# Side-chain changes in a minibinder against an actinomycete YbjN domain

The target was a YbjN domain-containing protein from Actinomycetes, possibly one domain of it.

Target sequence: MSAVEVLRAYLVDNEIEHEEIGETSFSLTLPGEKKLQTPVRLDVGSHALGVHAFVCRNPDENHARVYRWLLERNLRMYAVSFAVDRTGDIYLEARLPLSAVEPDELDRILGSVLANADESFNAILELGFASSIRKEWEWRISRGESTRNLEAFRGWLEA

Starting minibinder: MEEAIKKLEEIIEKMKKYLKDLENGADSEELIKFRKEIIESLYDLFENNLPDENYEDYYFYTKYMKPMDKAIKSFEKLKEILKQ

Structure prediction before any mutation:
Amino acid sequence: MSAVEVLRAYLVDNEIEHEEIGETSFSLTLPGEKKLQTPVRLDVGSHALGVHAFVCRNPDENHARVYRWLLERNLRMYAVSFAVDRTGDIYLEARLPLSAVEPDELDRILGSVLANADESFNAILELGFASSIRKEWEWRISRGESTRNLEAFRGWLEA
Amino acid sequence: MEEAIKKLEEIIEKMKKYLKDLENGADSEELIKFRKEIIESLYDLFENNLPDENYEDYYFYTKYMKPMDKAIKSFEKLKEILKQ
């Protein structure tokens, strides 16, 4: 079976909702607990499957600290790495040789993408969007509105 | 409400222009500046013009969680909701 056919079968067999783009690419969204949605693009190239997962947009601040945190985390992740694109957006990236495209490895790589995107999200936001989060918190408090979407940050917002 | 929908339409058009400029190889510093202007416009729209409770997820997720192409889809959906 071709790598595209293996990937398609894997996504269908595991009931992973996806869209096909052209003949060799797939778009899907992984559900998480902290980062509720992680958009993923899968591109089957001539030598490798490329995996491109969106983590968050270009941080507002503390870029040096954010980048150090990402680089240190890269040492401990299975088969994926944090990367920053030319506009500053943060991704998890992987390339898998076509000979390794099979259900067990797809499961390990997509699981790594999901786990690492989900586990890193709040830390990245605290470092890179602290001012924006505090401004939104204070605005919602002042209006008597829900702070539900900011609950993960309550500890340092109230300190 | 009509002013909020108009502002949202203008922001959606800026997002589409951002994507077109990105695809055409526009300068990265110009794109970063343009995206910042779009985000500030969204902040102003939600802070001053829209009921927060019904639109919290659109604002939060678009601000932090979605690439521009998916953000456009989310805001097109919001626009249709607001028209009802």

Every structure and every verdict on binding here came from a prediction of the interface, not from measurement.

## Contacts along the target's strands and nearby loops

The first mutant, Lys70Asp, underperformed the starting design in silico by a wide margin. Lys70, in binder helix 4, had rested against the target's Pro39, whereas the mutant could not be placed reliably on the target. A short, acidic side chain probably could not replace lysine's long hydrocarbon stem.

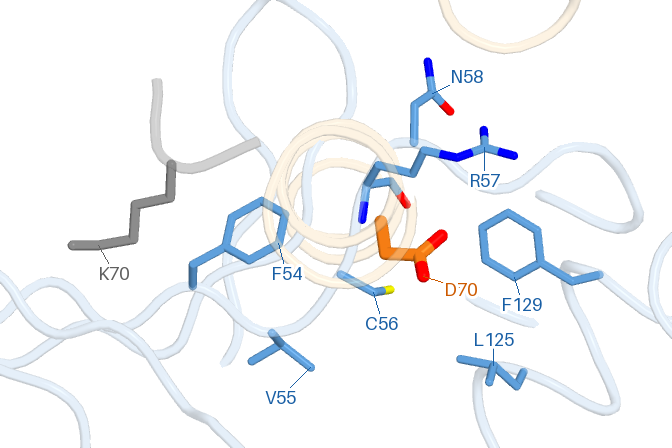
Lys70Asp, laid onto the earlier design's pose, with the old side chain gray, the new one orange and target residues, including Phe54 and Arg57, blue. Here and below, any dashes link polar atoms that lie close in one sampled model; the text goes by what most predictions agree on, which may be fewer bonds.

Leu22Gly + Tyr61Lys was predicted to weaken binding severely. In binder helix 1, Leu22 had only grazed the target's Arg86 and Thr87, while Tyr61 in helix 3 had lain against the target's Leu36. No dependable pose emerged. Glycine may have loosened the helix, or lysine may have suited the nonpolar contact poorly.

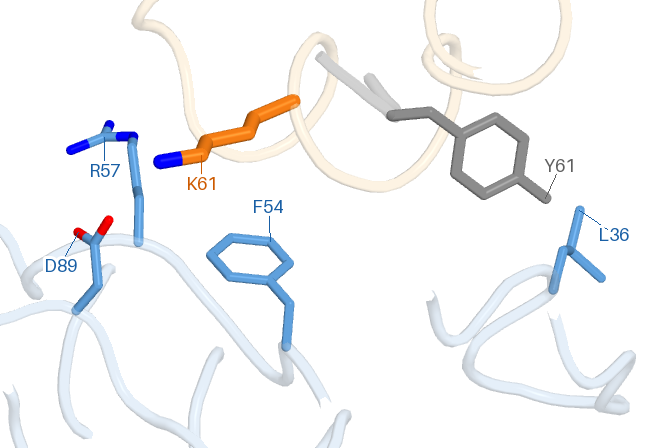
Tyr61Lys with target Leu36, Phe54, Arg57 and Asp89.

With Pro67Asp, the modelled interface deteriorated. Pro67, in the loop after binder helix 3, had nestled against the target's Pro39 and Phe54, and without it the binding position became uncertain. A rigid, nonpolar ring presumably fitted this patch better than a carboxylate. The starting design remained the running best.

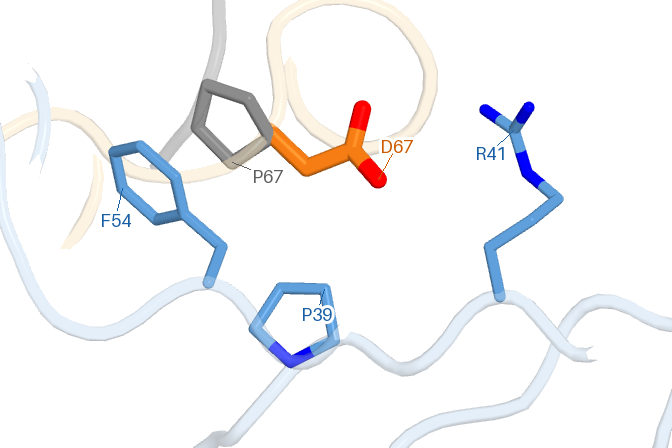
Pro67Asp with target Pro39, Arg41 and Phe54.

Tyr43Phe + Met65Glu greatly outperformed the starting design in silico and became the running best. In binder helix 2, Phe43 retained tyrosine's contact with the target's Lys135. In helix 3, Glu65 kept methionine's packing against target Lys35 and Phe121, and added hydrogen bonds with Lys35 and the backbone of Leu36 and Gln37. Carboxylates are good partners for exposed backbone amides, which may explain the gain, although the two changes were not separated.

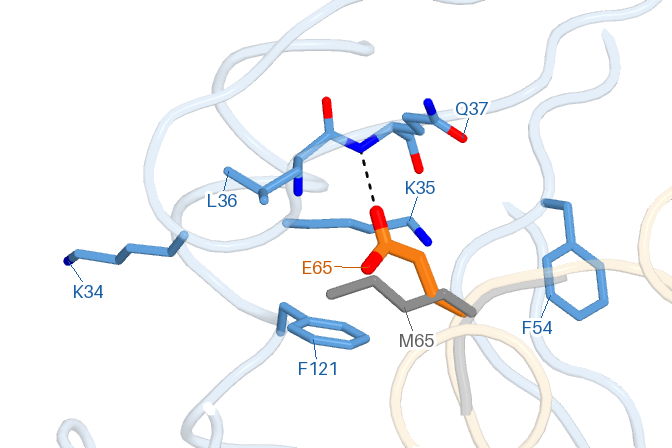
Met65Glu with target Lys35, Leu36, Gln37 and Phe121.

Lys66Leu was predicted to strengthen binding further and was carried forward. In the loop after binder helix 3, lysine had hydrogen-bonded to the target's Gln37. Leucine instead packed against Gln37 and Pro39, while its backbone bonded to target Arg57. Nonpolar contact seemed more useful here than the original polar one.

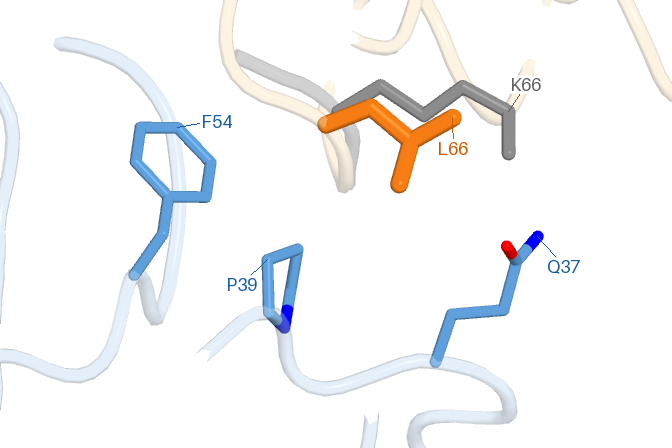
Lys66Leu with target Gln37, Pro39 and Phe54.

## The target's Arg57 and the loop around Arg86

The modelled interface improved with Ala26Gly + Lys63Ile, which became the running best. Gly26, in the loop after binder helix 1, preserved alanine's backbone hydrogen bond to the target's Arg86. In helix 3, Ile63 gave up lysine's salt bridge to target Asp60 and its packing against Phe129, but made a backbone bond to Arg57. Nearby, binder Tyr64 gained a hydrogen bond to target Ser132. These exchanges offered no clear explanation.

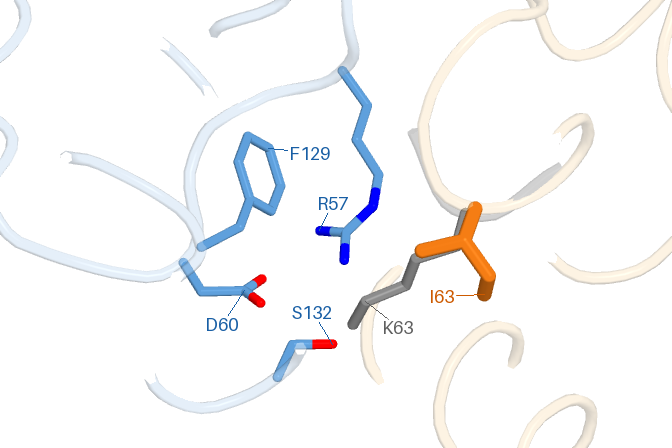
Lys63Ile with target Arg57, Asp60, Phe129 and Ser132.

Leu22Lys + Glu47Lys + Tyr61Leu was predicted to boost binding, and all three changes were kept. Binder residue 22 had by then a backbone bond to the target's Arg86; lysine added salt bridges to Asp85 and Asp89 and a hydrogen bond to Thr87. In helix 2, Lys47 retained glutamate's contacts with target Trp139 and Arg143 and also packed against Arg143, despite their like charges. Leu61 lay against target Gln37, where tyrosine had touched Leu36. Pairing lysine with two aspartates was a plausible source of the gain, but it was not tested alone.

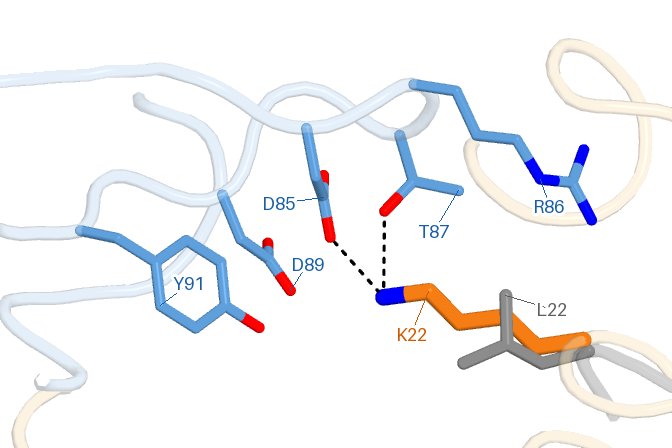
Leu22Lys with target Asp85, Arg86, Thr87 and Asp89.

## The target's Phe129 to Asn149 stretch and its surroundings

Glu56Asp + Asp57Lys underperformed the running best in silico. Both original residues, in binder helix 3, had formed salt bridges with the target's Arg148 and hydrogen bonds with Asn149, and Glu56 had also bonded to Ser146. The shorter Asp56 paired with target Arg140 instead, close to the acidic Glu145, while Lys57 scarcely reached Asn149. Dismantling the acidic pair at Arg148 probably accounted for the loss.

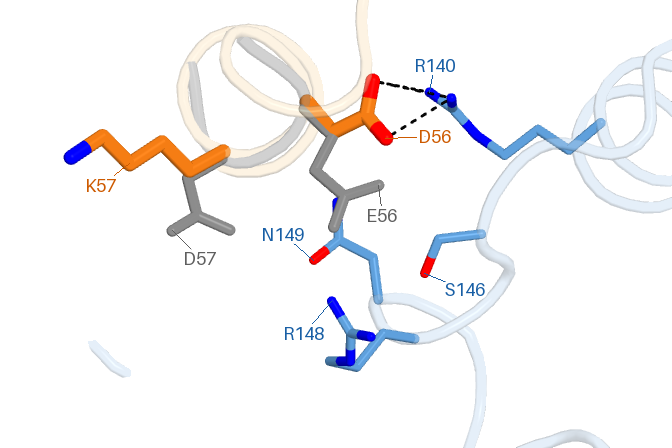
Glu56Asp + Asp57Lys with target Arg140, Ser146, Arg148 and Asn149.

Asp52Glu was predicted to diminish binding. Asp52, in the loop between binder helices 2 and 3, had made no consistent target contact. Glutamate reached the target's Glu145 and the backbone of Ser146, while binder Glu56 lost its bond to Ser146. Bringing two acids together may have cost more than the new contacts returned.

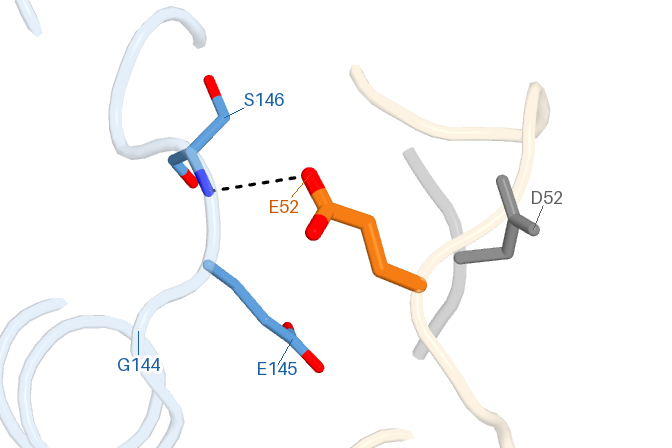
Asp52Glu with target Gly144, Glu145 and Ser146.

Arg35Gln + Ile63Arg left the modelled interface about as good as before and was not adopted. In binder helix 2, Gln35 replaced a salt bridge to the target's Asp89 with a hydrogen bond and packed against Arg57. Binder Arg63 kept the backbone bond to Arg57 and added a salt bridge to target Asp60, packing against Phe129 and a hydrogen bond to Ser132. The extra contacts brought no evident advantage.

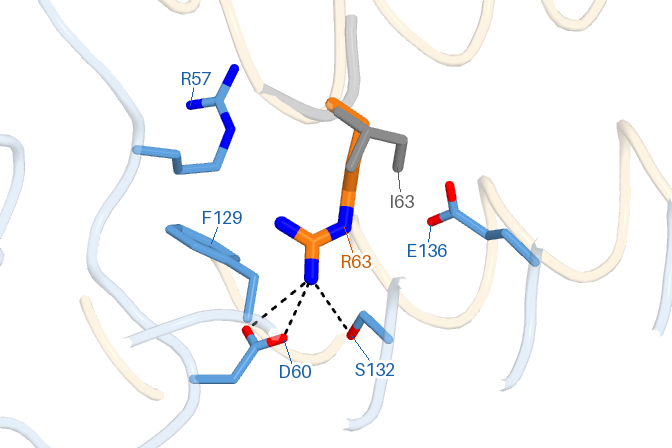
Ile63Arg with target Arg57, Asp60, Phe129 and Ser132.

Tyr59Phe performed much like the running best in silico and did not replace it. In binder helix 3, either ring lay against the target's Glu136 and Trp139, suggesting that the hydroxyl was dispensable.

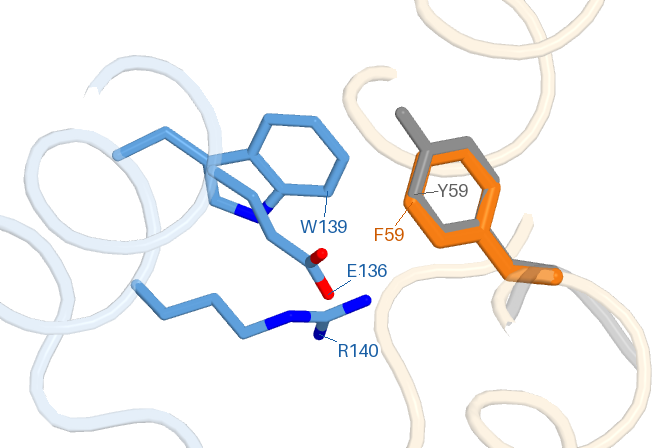
Tyr59Phe with target Glu136, Trp139 and Arg140.

Tyr59Ile was predicted to weaken binding. Isoleucine lost the contact with the target's Trp139 and only brushed Glu136, Arg140 and Asn149, while binder Asp57 lost its salt bridge to target Arg148. Together with the phenylalanine mutant, this suggested that the position needed an aromatic ring's reach and flat face, beyond simple hydrophobicity.

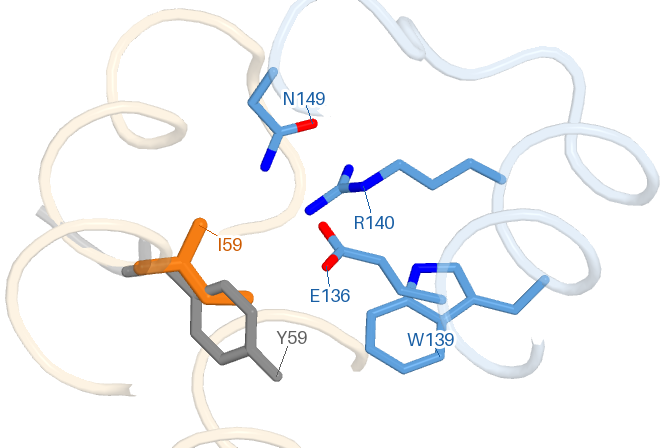
Tyr59Ile with target Glu136, Trp139, Arg140 and Asn149.

## The target's Lys35 loop, Asp89 and the loop around Glu145

Under Glu65Trp, the modelled interface deteriorated sharply. Tryptophan still packed against the target's Lys35, Leu36 and Phe121 and kept the backbone bond to Lys35, but it lost glutamate's hydrogen bonds to the backbone of Leu36 and Gln37. Methionine had lacked these too, supporting the inference that this site rewarded a hydrogen-bond acceptor over bulk.

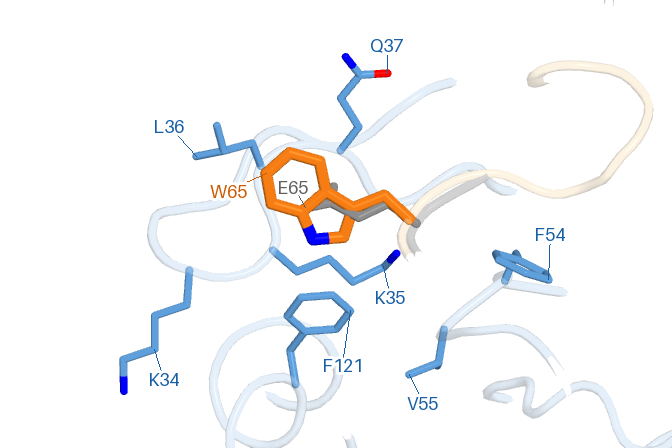
Glu65Trp with target Lys35, Leu36, Gln37 and Phe121.

Arg35Gln alone was predicted to leave binding essentially unchanged and was not retained. Binder Gln35 again hydrogen-bonded to the target's Asp89 and packed against Arg57. A neutral donor apparently sufficed in place of the salt bridge, perhaps because binder Lys22 already paired with Asp89.

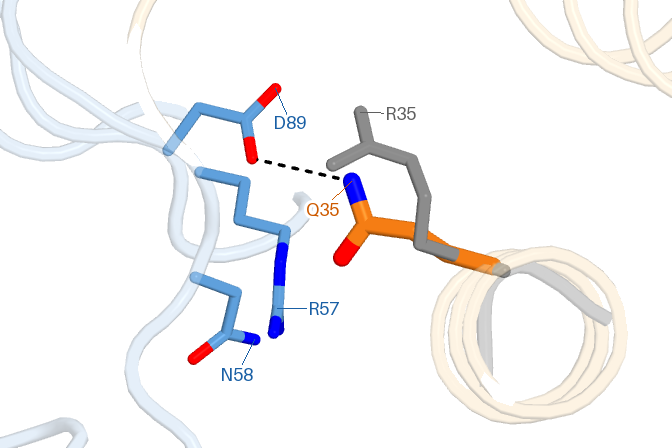
Arg35Gln with target Arg57, Asn58 and Asp89.

Asp52Glu + Thr62Ile underperformed the running best in silico. Position 62, in binder helix 3, had no lasting target contact with either side chain. Binder Glu52, unlike the aspartate, pressed close to the target's Glu145. This agreed with the single mutant and again pointed to charge repulsion.

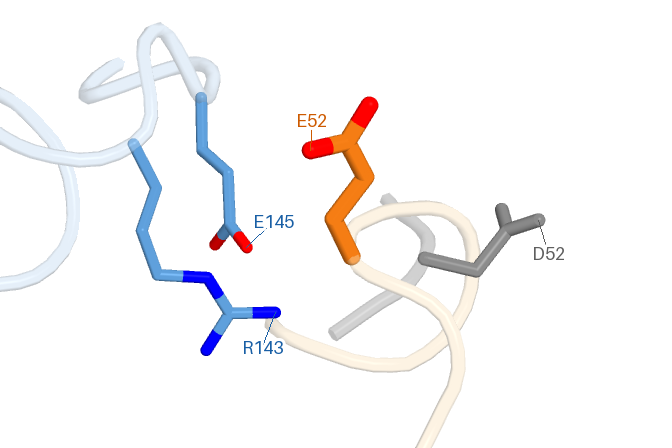
Asp52Glu with target Arg143 and Glu145.

Asn48Gln + Phe60Tyr + Pro67Trp was predicted to diminish binding greatly. In binder helix 2, residue 48 lost a marginal contact with the target's Arg143. In helix 3, Phe60 had packed against target Phe121, Leu125 and Asn149; tyrosine kept only Phe121 and bonded to the backbone of Lys34. Binder Trp67 still touched target Pro39 and Phe54. A hydroxyl in a nonpolar patch or the loss of proline's rigidity could have been responsible.

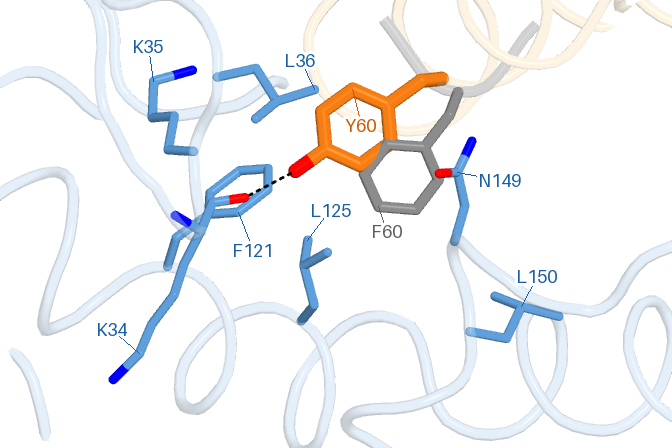
Phe60Tyr with target Lys34, Phe121, Leu125 and Asn149.

With Lys47Trp + Glu56Tyr, the modelled interface deteriorated. Binder Trp47 preserved the contacts with the target's Trp139 and Arg143 without the like-charge pairing. Binder Tyr56, however, lay against target Arg140 and lost glutamate's bonds to Ser146, Arg148 and Asn149. That loss was the likelier cause, though neither change was isolated.

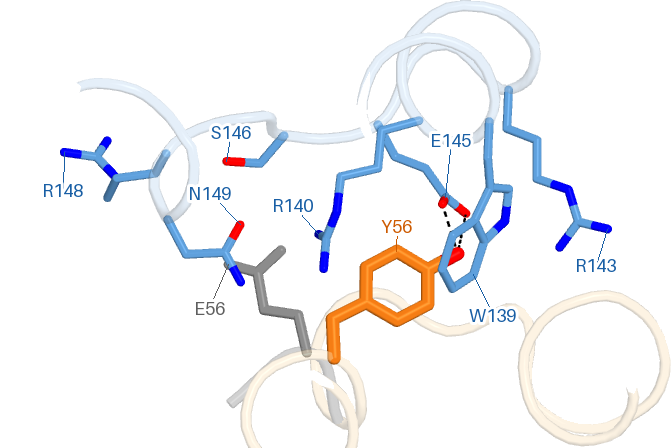
Glu56Tyr with target Arg140, Ser146, Arg148 and Asn149.

## The interface as a whole

The best design carried Leu22Lys + Ala26Gly + Tyr43Phe + Glu47Lys + Tyr61Leu + Lys63Ile + Met65Glu + Lys66Leu. It far outperformed the starting design in silico, and its interface was predicted with confidence.

Final sequence: MEEAIKKLEEIIEKMKKYLKDKENGGDSEELIKFRKEIIESLFDLFKNNLPDENYEDYYFLTIYELPMDKAIKSFEKLKEILKQ

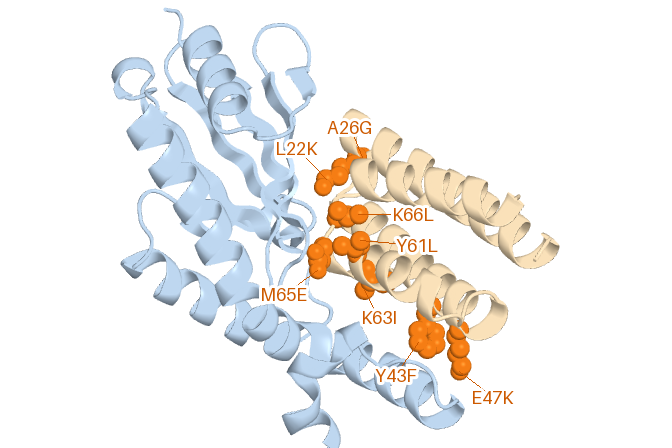
The final complex, with the target pale blue, the binder pale orange and side chains differing from the start as orange spheres.

The predictions favored a nonpolar centre on binder helix 3 and the following loop. Phe60 and Tyr64 covered the target's Phe121 and Leu125, an aromatic ring at 59 met Trp139, and Leu66, Pro67 and the stem of Lys70 lay along target Gln37, Pro39 and Phe54.

Around this centre, they favored matched polar groups, most clearly glutamate at binder position 65 for the backbone of target Leu36 and Gln37. Evidence from combined changes also supported binder Glu56 and Asp57 facing target Arg148, and binder Lys22 facing target Asp85 and Asp89. Binder position 35 accepted arginine or glutamine, and 63 appeared to tolerate isoleucine or arginine.

The predictions disfavored aspartate at binder positions 67 and 70, tryptophan at 65, isoleucine at 59, and a glutamate at 52 that reached toward the target's Glu145.